The target is 5-hydroxyisourate hydrolase: MSTLSTHVLDAVSGNPATGMRVEVQSRSQTGADPQTVGSGTTNDDGRVAELVPEGLAPGDYRIVFATGEWFAAQGVTGFYPEVAITFTVDEERHYHVPVLLSPFAFSTYRGS

The starting binder is a nanobody (VHH): EVQLVESGGGLVQAGGSLRLSCVASGITISNHELAWYRQPPGNERDWVATIMGVVTVYADSVKGRFTVSRDNAKNTLYLQMNSLEPEDTATYYCWDYDDRIWGQGTLVTVSS

Numbering is sequential along each chain and follows no antibody scheme. The site comprises target strand residues His7, Leu9, Arg47, Val99, Leu100 and Ser107, and loop residues Ala11 to Asn15, Asp45, Pro98, Thr108 and Tyr109. All structures and binding changes come from a prediction model, with none measured in the lab.

Initially, the binder's CDR1 loop meets target His7 and Arg47, CDR2 covers the hydrophobic surface around target Leu100, and CDR3 reaches target Leu9, Gly14 and Asp45. Framework Trp47 lies along target Ala11 to Gly14.

## Design 1: CDR2 positions 52, 53 and 58

With M52Q/G53D/Y58A, predicted binding is far weaker than for the starting design. Binder Met52 originally sits against target Leu9, Pro98, Leu100 and Tyr109, while Gly53 grazes that tyrosine and Tyr58 has no consistent contact. The variant cannot be placed reliably. Polar glutamine and charged aspartate may suit this hydrophobic surface poorly, but no substitution is isolated.

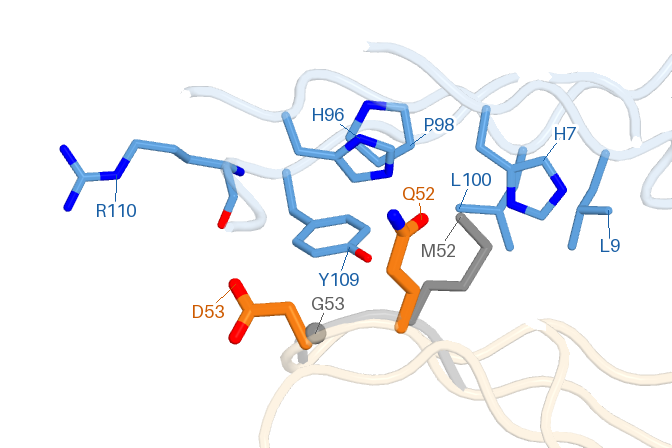
M52Q and G53D, overlaid on the earlier pose, with old side chains gray, new ones orange, and target residues including Leu9, Leu100 and Tyr109 blue. In every panel, a dashed line is a polar contact in that particular model; the text goes by what most predictions agree on, which may be fewer bonds.

## Design 2: positions 33, 53 and 55

E33G/G53S/V55L makes the starting design far less likely to bind, by the model. Binder Glu33 in CDR1 hydrogen-bonds to target His7, His96 and Tyr109 and forms a salt bridge with Arg47. Glycine has no side chain to do this. The variant's position is uncertain, however, and the two CDR2 substitutions may contribute.

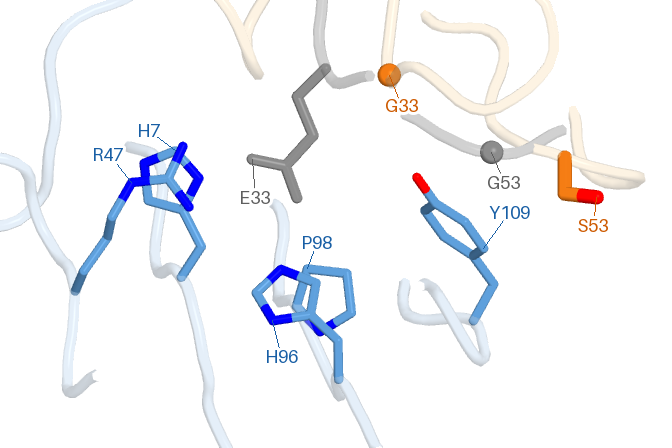
E33G and G53S near target His7, Arg47, His96 and Tyr109.

## Design 3: CDR3 position 97

Predicted affinity falls sharply when Y97L is made in the starting design. Binder Tyr97 rests against target His7 and Leu9 and hydrogen-bonds to the Gly14 backbone. Leucine yields no dependable complex, suggesting that hydrophobicity alone cannot replace tyrosine's reach, ring and hydroxyl.

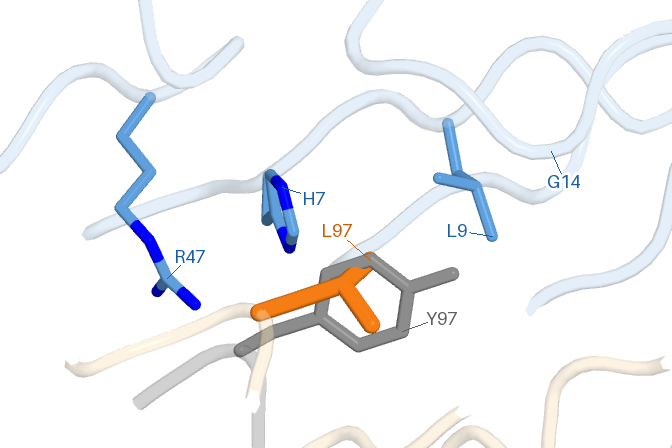
Y97L beside target His7, Leu9, Gly14 and Arg47.

## Design 4: positions 31, 33 and 98

N31Q/E33K/D98S is predicted to weaken binding greatly relative to the start. Beforehand, binder Asn31 hydrogen-bonds to target Ser112, while binder Glu33 pairs with target Arg47, which binder Asp98 only brushes. Lys33 plausibly repels that arginine, although the model settles on no clear arrangement and the three effects cannot be separated.

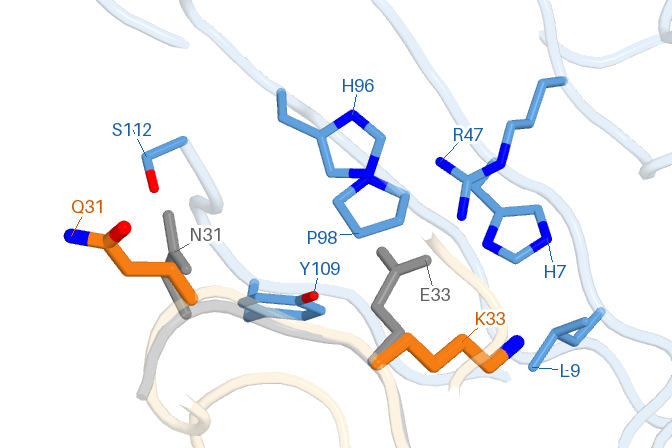
E33K and N31Q, overlaid on the earlier pose, near target His7, Arg47 and Ser112.

## Design 5: CDR3 position 100

R100K improves the modelled interface and is carried forward as the best design so far. Arginine and lysine both contact target Asp45 and form a salt bridge with it. The charge pairing is preserved, and these contacts do not explain the gain.

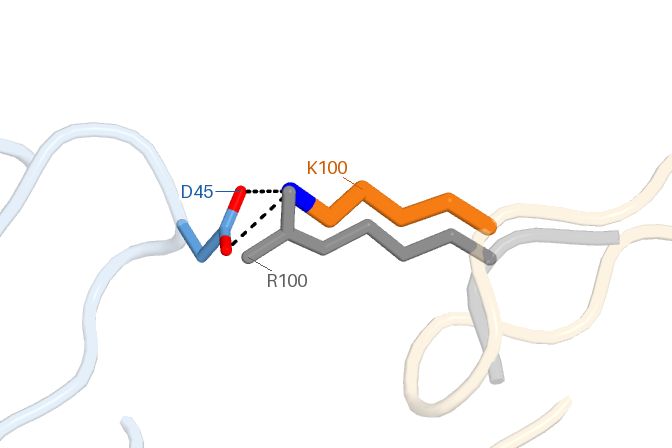
R100K beside target Asp45.

## Design 6: CDR3 position 98

Adding D98Y to the best design so far lowers predicted affinity. In the R100K background, binder Asp98 forms a salt bridge with target Arg47, whereas tyrosine merely leans against it. Losing the charge pair probably matters. Elsewhere, binder Met52 gains target Val99, but binder Thr50 leaves target Leu9, and target Tyr109 loses both its contact with binder Val55 and its hydrogen bond to the binder's Gly53 backbone.

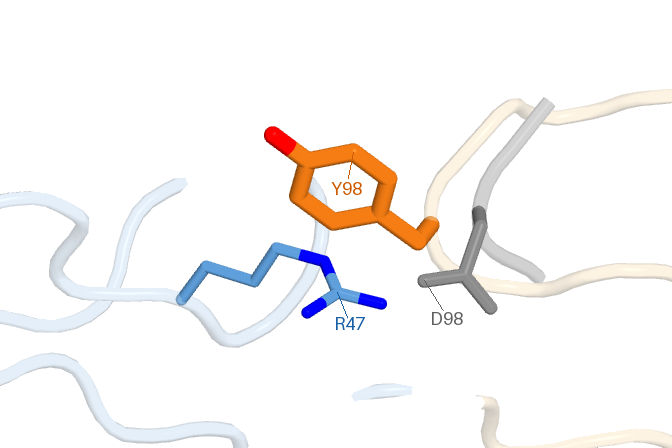
D98Y beside target Arg47.

## Design 7: positions 33, 54 and 55

Predicted affinity rises with E33D/V54P/V55L, and all three join R100K in the best design so far. The shorter binder Asp33 keeps the hydrogen bond to target His7 and the salt bridge with Arg47, giving up bonds to His96 and Tyr109.

In CDR2, Pro54 meets target Tyr109, where valine had no lasting contact, and the longer Leu55 adds target Thr108 to Leu100, Ser107 and Tyr109. Binder Met52 gains target Val99, while binder Thr50 loses target Leu9. Broader nonpolar contact may outweigh the lost bonds, though no single substitution can be credited.

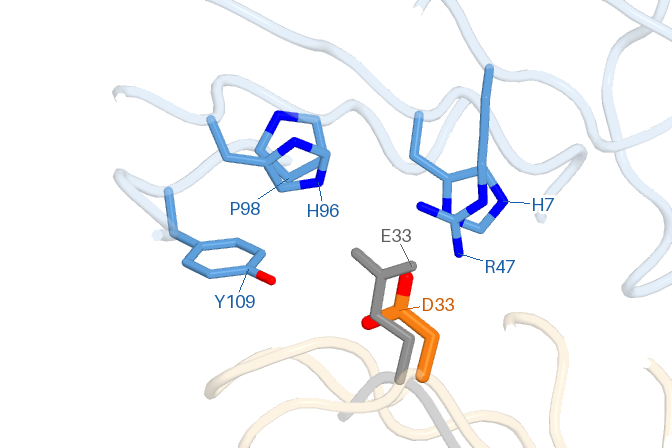
E33D among target His7, Arg47, His96 and Tyr109.

## Design 8: CDR3 position 97

With Y97Q, the modelled interface deteriorates relative to design 7. Glutamine only skims target Leu9, Pro16 and Asp45, losing tyrosine's close fit against His7 and Leu9 and its bond to Gly14. Binder Asp33, Trp47 and Met52 also lose contacts, although Thr50 regains target Leu9. A flexible amide apparently cannot stand in for a hydroxyl held on a rigid ring.

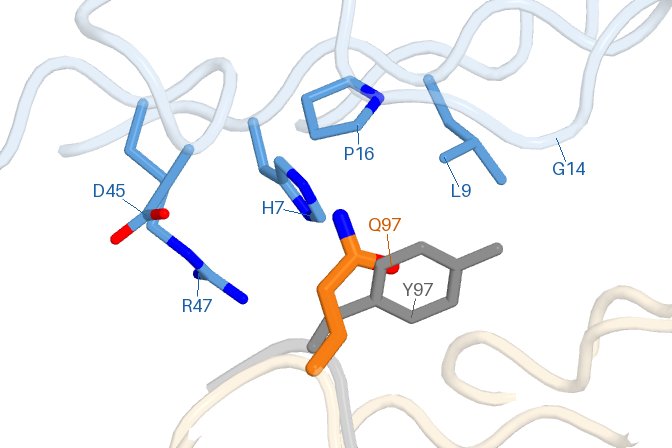
Y97Q near target His7, Leu9, Gly14, Pro16 and Asp45.

## Design 9: CDR2 positions 52, 53 and 55

M52Y/G53I/L55R is far less likely to bind than design 7, by the model. The replaced binder residues cover target Leu9, Pro98 to Leu100 and Ser107 to Tyr109. Added bulk and a positive charge could disrupt this largely nonpolar fit, but no trustworthy complex emerges to show how.

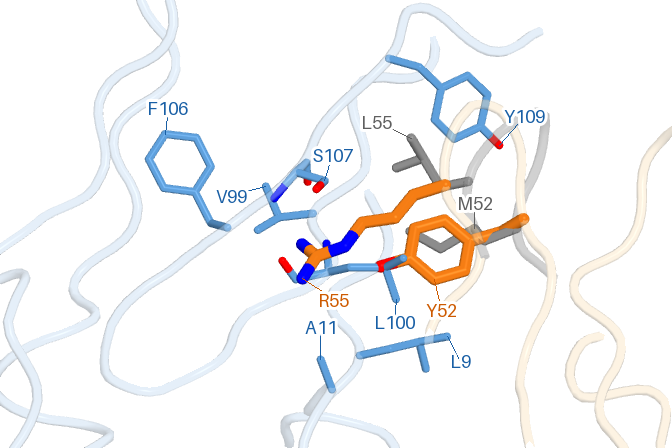
M52Y and L55R, overlaid on the earlier pose, near target Leu9, Leu100, Ser107 and Tyr109.

## Design 10: CDR2 positions 53 and 55

G53A/L55F gives much weaker predicted binding than design 7. Binder Phe55 touches the same target residues as leucine. Binder Ala53 contacts target Tyr109 but lacks glycine's backbone hydrogen bond to it, and binder Met52 loses target Val99. Even a methyl group may disturb the loop, although phenylalanine could share responsibility.

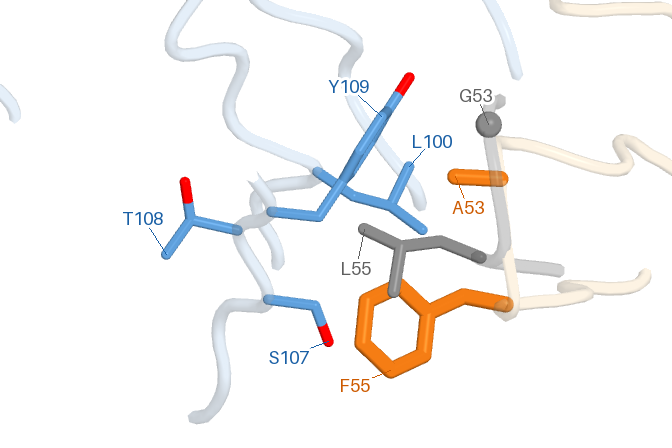
L55F and G53A beside target Leu100, Ser107, Thr108 and Tyr109.

## Design 11: positions 33, 97 and 98

After D33F/Y97W/D98E, predicted affinity falls far below that of design 7. Binder Phe33 lies against target His7 and Leu9 without aspartate's hydrogen bond or salt bridge. Binder Trp97 shifts to target Asn15 and Pro16, losing the Gly14 bond, while binder Glu98 retains the salt bridge with target Arg47. The lost polar interactions are a plausible cause.

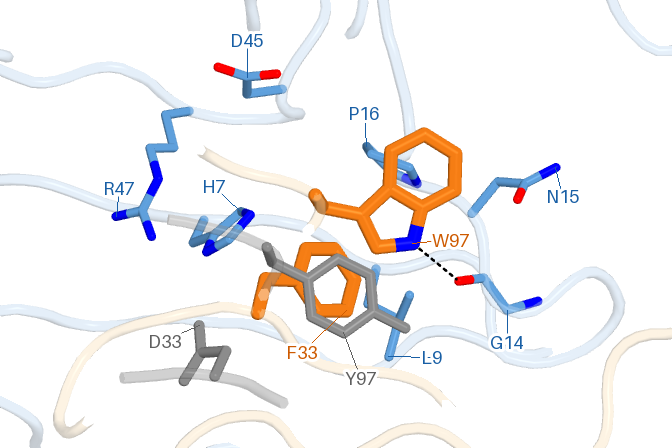
D33F and Y97W near target His7, Leu9, Asn15, Pro16 and Arg47.

## Design 12: positions 31 and 57

N31D/V57A is predicted to strengthen binding over design 7, and both substitutions enter the best design so far. In this background, neither Asn31 nor Asp31 in CDR1 consistently touches the target. In CDR2, the smaller Ala57 keeps valine's contacts with target Ala11 and Leu100. The contacts leave the improvement unexplained.

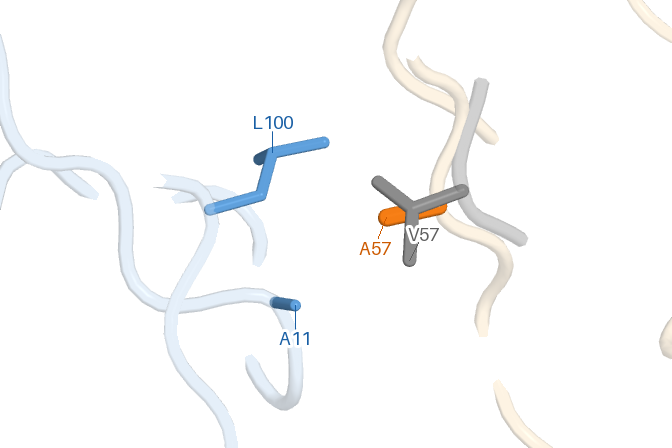
V57A beside target Ala11 and Leu100.

## Design 13: CDR2 position 53

With G53M alone, the modelled interface deteriorates greatly from design 12. Methionine touches target Tyr109, but the binder's backbone hydrogen bond to that residue disappears. Having no side chain, glycine probably permits a close approach or backbone shape that the bond requires.

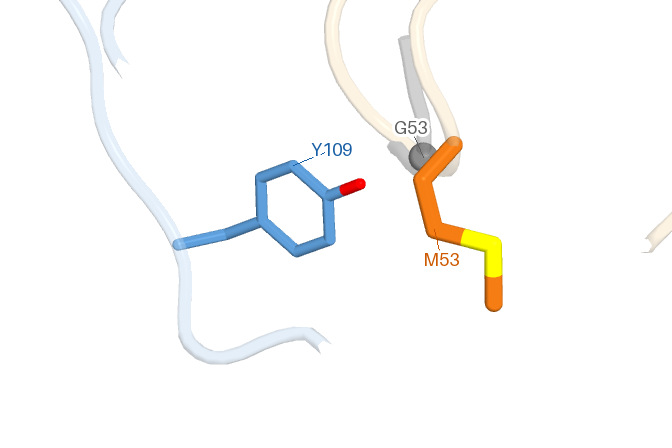
G53M beside target Tyr109.

## Design 14: positions 50, 52 and 98

Predicted binding is far weaker with T50N/M52F/D98K than for design 12. Binder position 50 remains marginal to the interface. Binder Phe52 adds target His7 and Tyr109 to methionine's contacts, while binder Asp33 loses its snug fit against that histidine. Binder Lys98 forfeits the salt bridge with target Arg47. Crowding and charge repulsion may both contribute, and touching more residues evidently guarantees no gain.

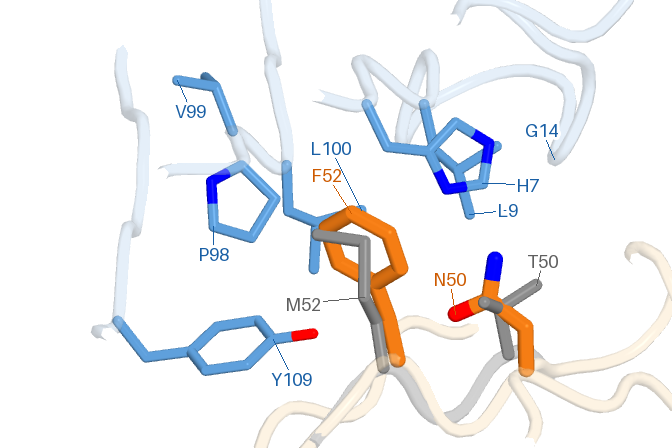
M52F and T50N near target His7, Leu9, Gly14, Leu100 and Tyr109.

## Design 15: CDR2 positions 53, 54 and 58

G53Y/P54R/Y58S sharply lowers predicted affinity relative to design 12. Binder Tyr53 trades the backbone hydrogen bond to target Tyr109 for simple contact, and binder Arg54 loses proline's hold on the same residue. Binder position 58 only grazes target Ala11 in either form, so disruption around target Tyr109 is the likelier explanation.

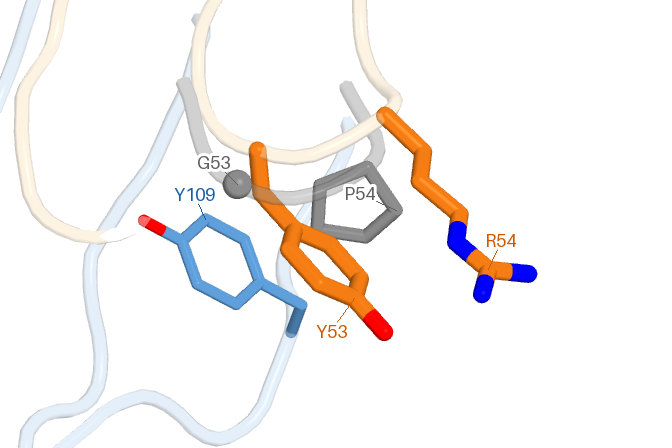
G53Y and P54R beside target Tyr109.

## Design 16: CDR2 position 53

G53S makes design 12 far less likely to bind, by the model. Serine contacts target Tyr109, and the backbone hydrogen bond is again lost. Since a small polar residue behaves like the larger, nonpolar methionine, the difficulty appears to be having a side chain here at all.

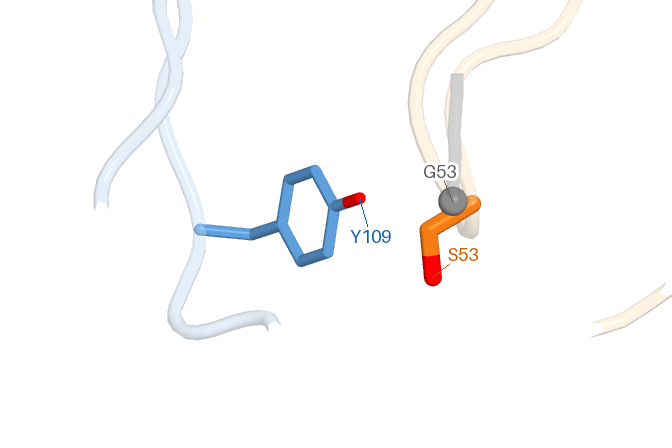
G53S beside target Tyr109.

## Design 17: positions 52 and 97

M52I/Y97I is predicted to weaken binding greatly compared with design 12. Binder Ile52 exchanges target Val99 for Tyr109. Binder Ile97 loses target Leu9 and the Gly14 bond, scarcely reaching His7 and Arg47, and binder Asp33 sits less closely against target His7. Losing tyrosine fits the earlier results at position 97, although branching at position 52 may also cost.

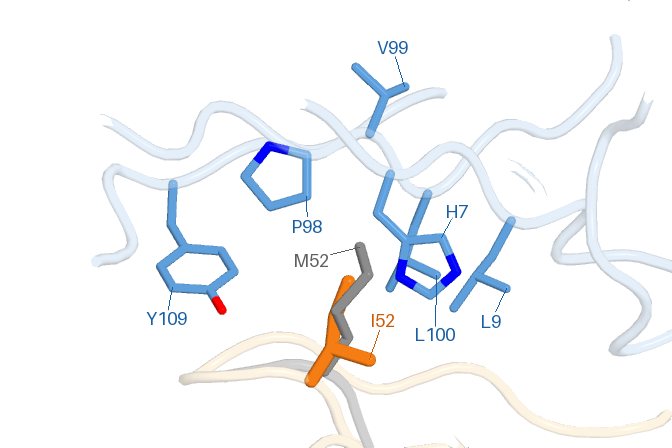
M52I among target Leu9, Pro98, Val99, Leu100 and Tyr109.

## Overall result

Design 12 is the best overall, carrying N31D/E33D/V54P/V55L/V57A/R100K. Its interface is modelled with confidence, and its predicted binding is far stronger than at the start.

Its sequence is: EVQLVESGGGLVQAGGSLRLSCVASGITISDHDLAWYRQPPGNERDWVATIMGPLTAYADSVKGRFTVSRDNAKNTLYLQMNSLEPEDTATYYCWDYDDKIWGQGTLVTVSS

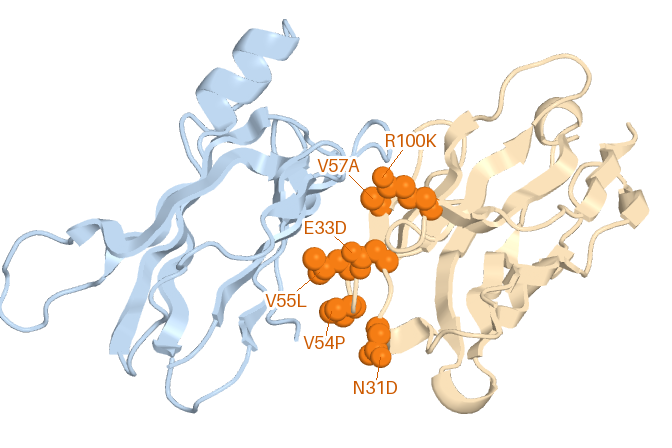
The final complex, with the target pale blue, the binder pale orange and side chains that differ from the start as orange spheres.

## What the predictions favor

The predictions favor nonpolar binder side chains of moderate size over the hydrophobic surface: Met52 against target Leu9 and Pro98 to Leu100, Pro54 against target Tyr109, and Leu55 across target Leu100 and Ser107 to Tyr109. A small Ala57 suffices beside target Ala11, and framework Trp47 covers target Ala11 to Gly14, though it is never varied.

They also favor complementary charges: acidic binder residues at 33 and 98 for target Arg47, with the former also bonding to target His7, and lysine over arginine at binder position 100 for target Asp45.

Single substitutions give the clearest support to binder Gly53, whose backbone bonds to target Tyr109, and binder Tyr97, which links target Leu9 and the Gly14 backbone. The model argues against any side chain at 53, replacing the tyrosine at 97 or removing the charge at 98. Less certainly, because the evidence comes from combined substitutions, it disfavors losing the acid at 33, replacing Met52, or placing arginine at 54 or 55.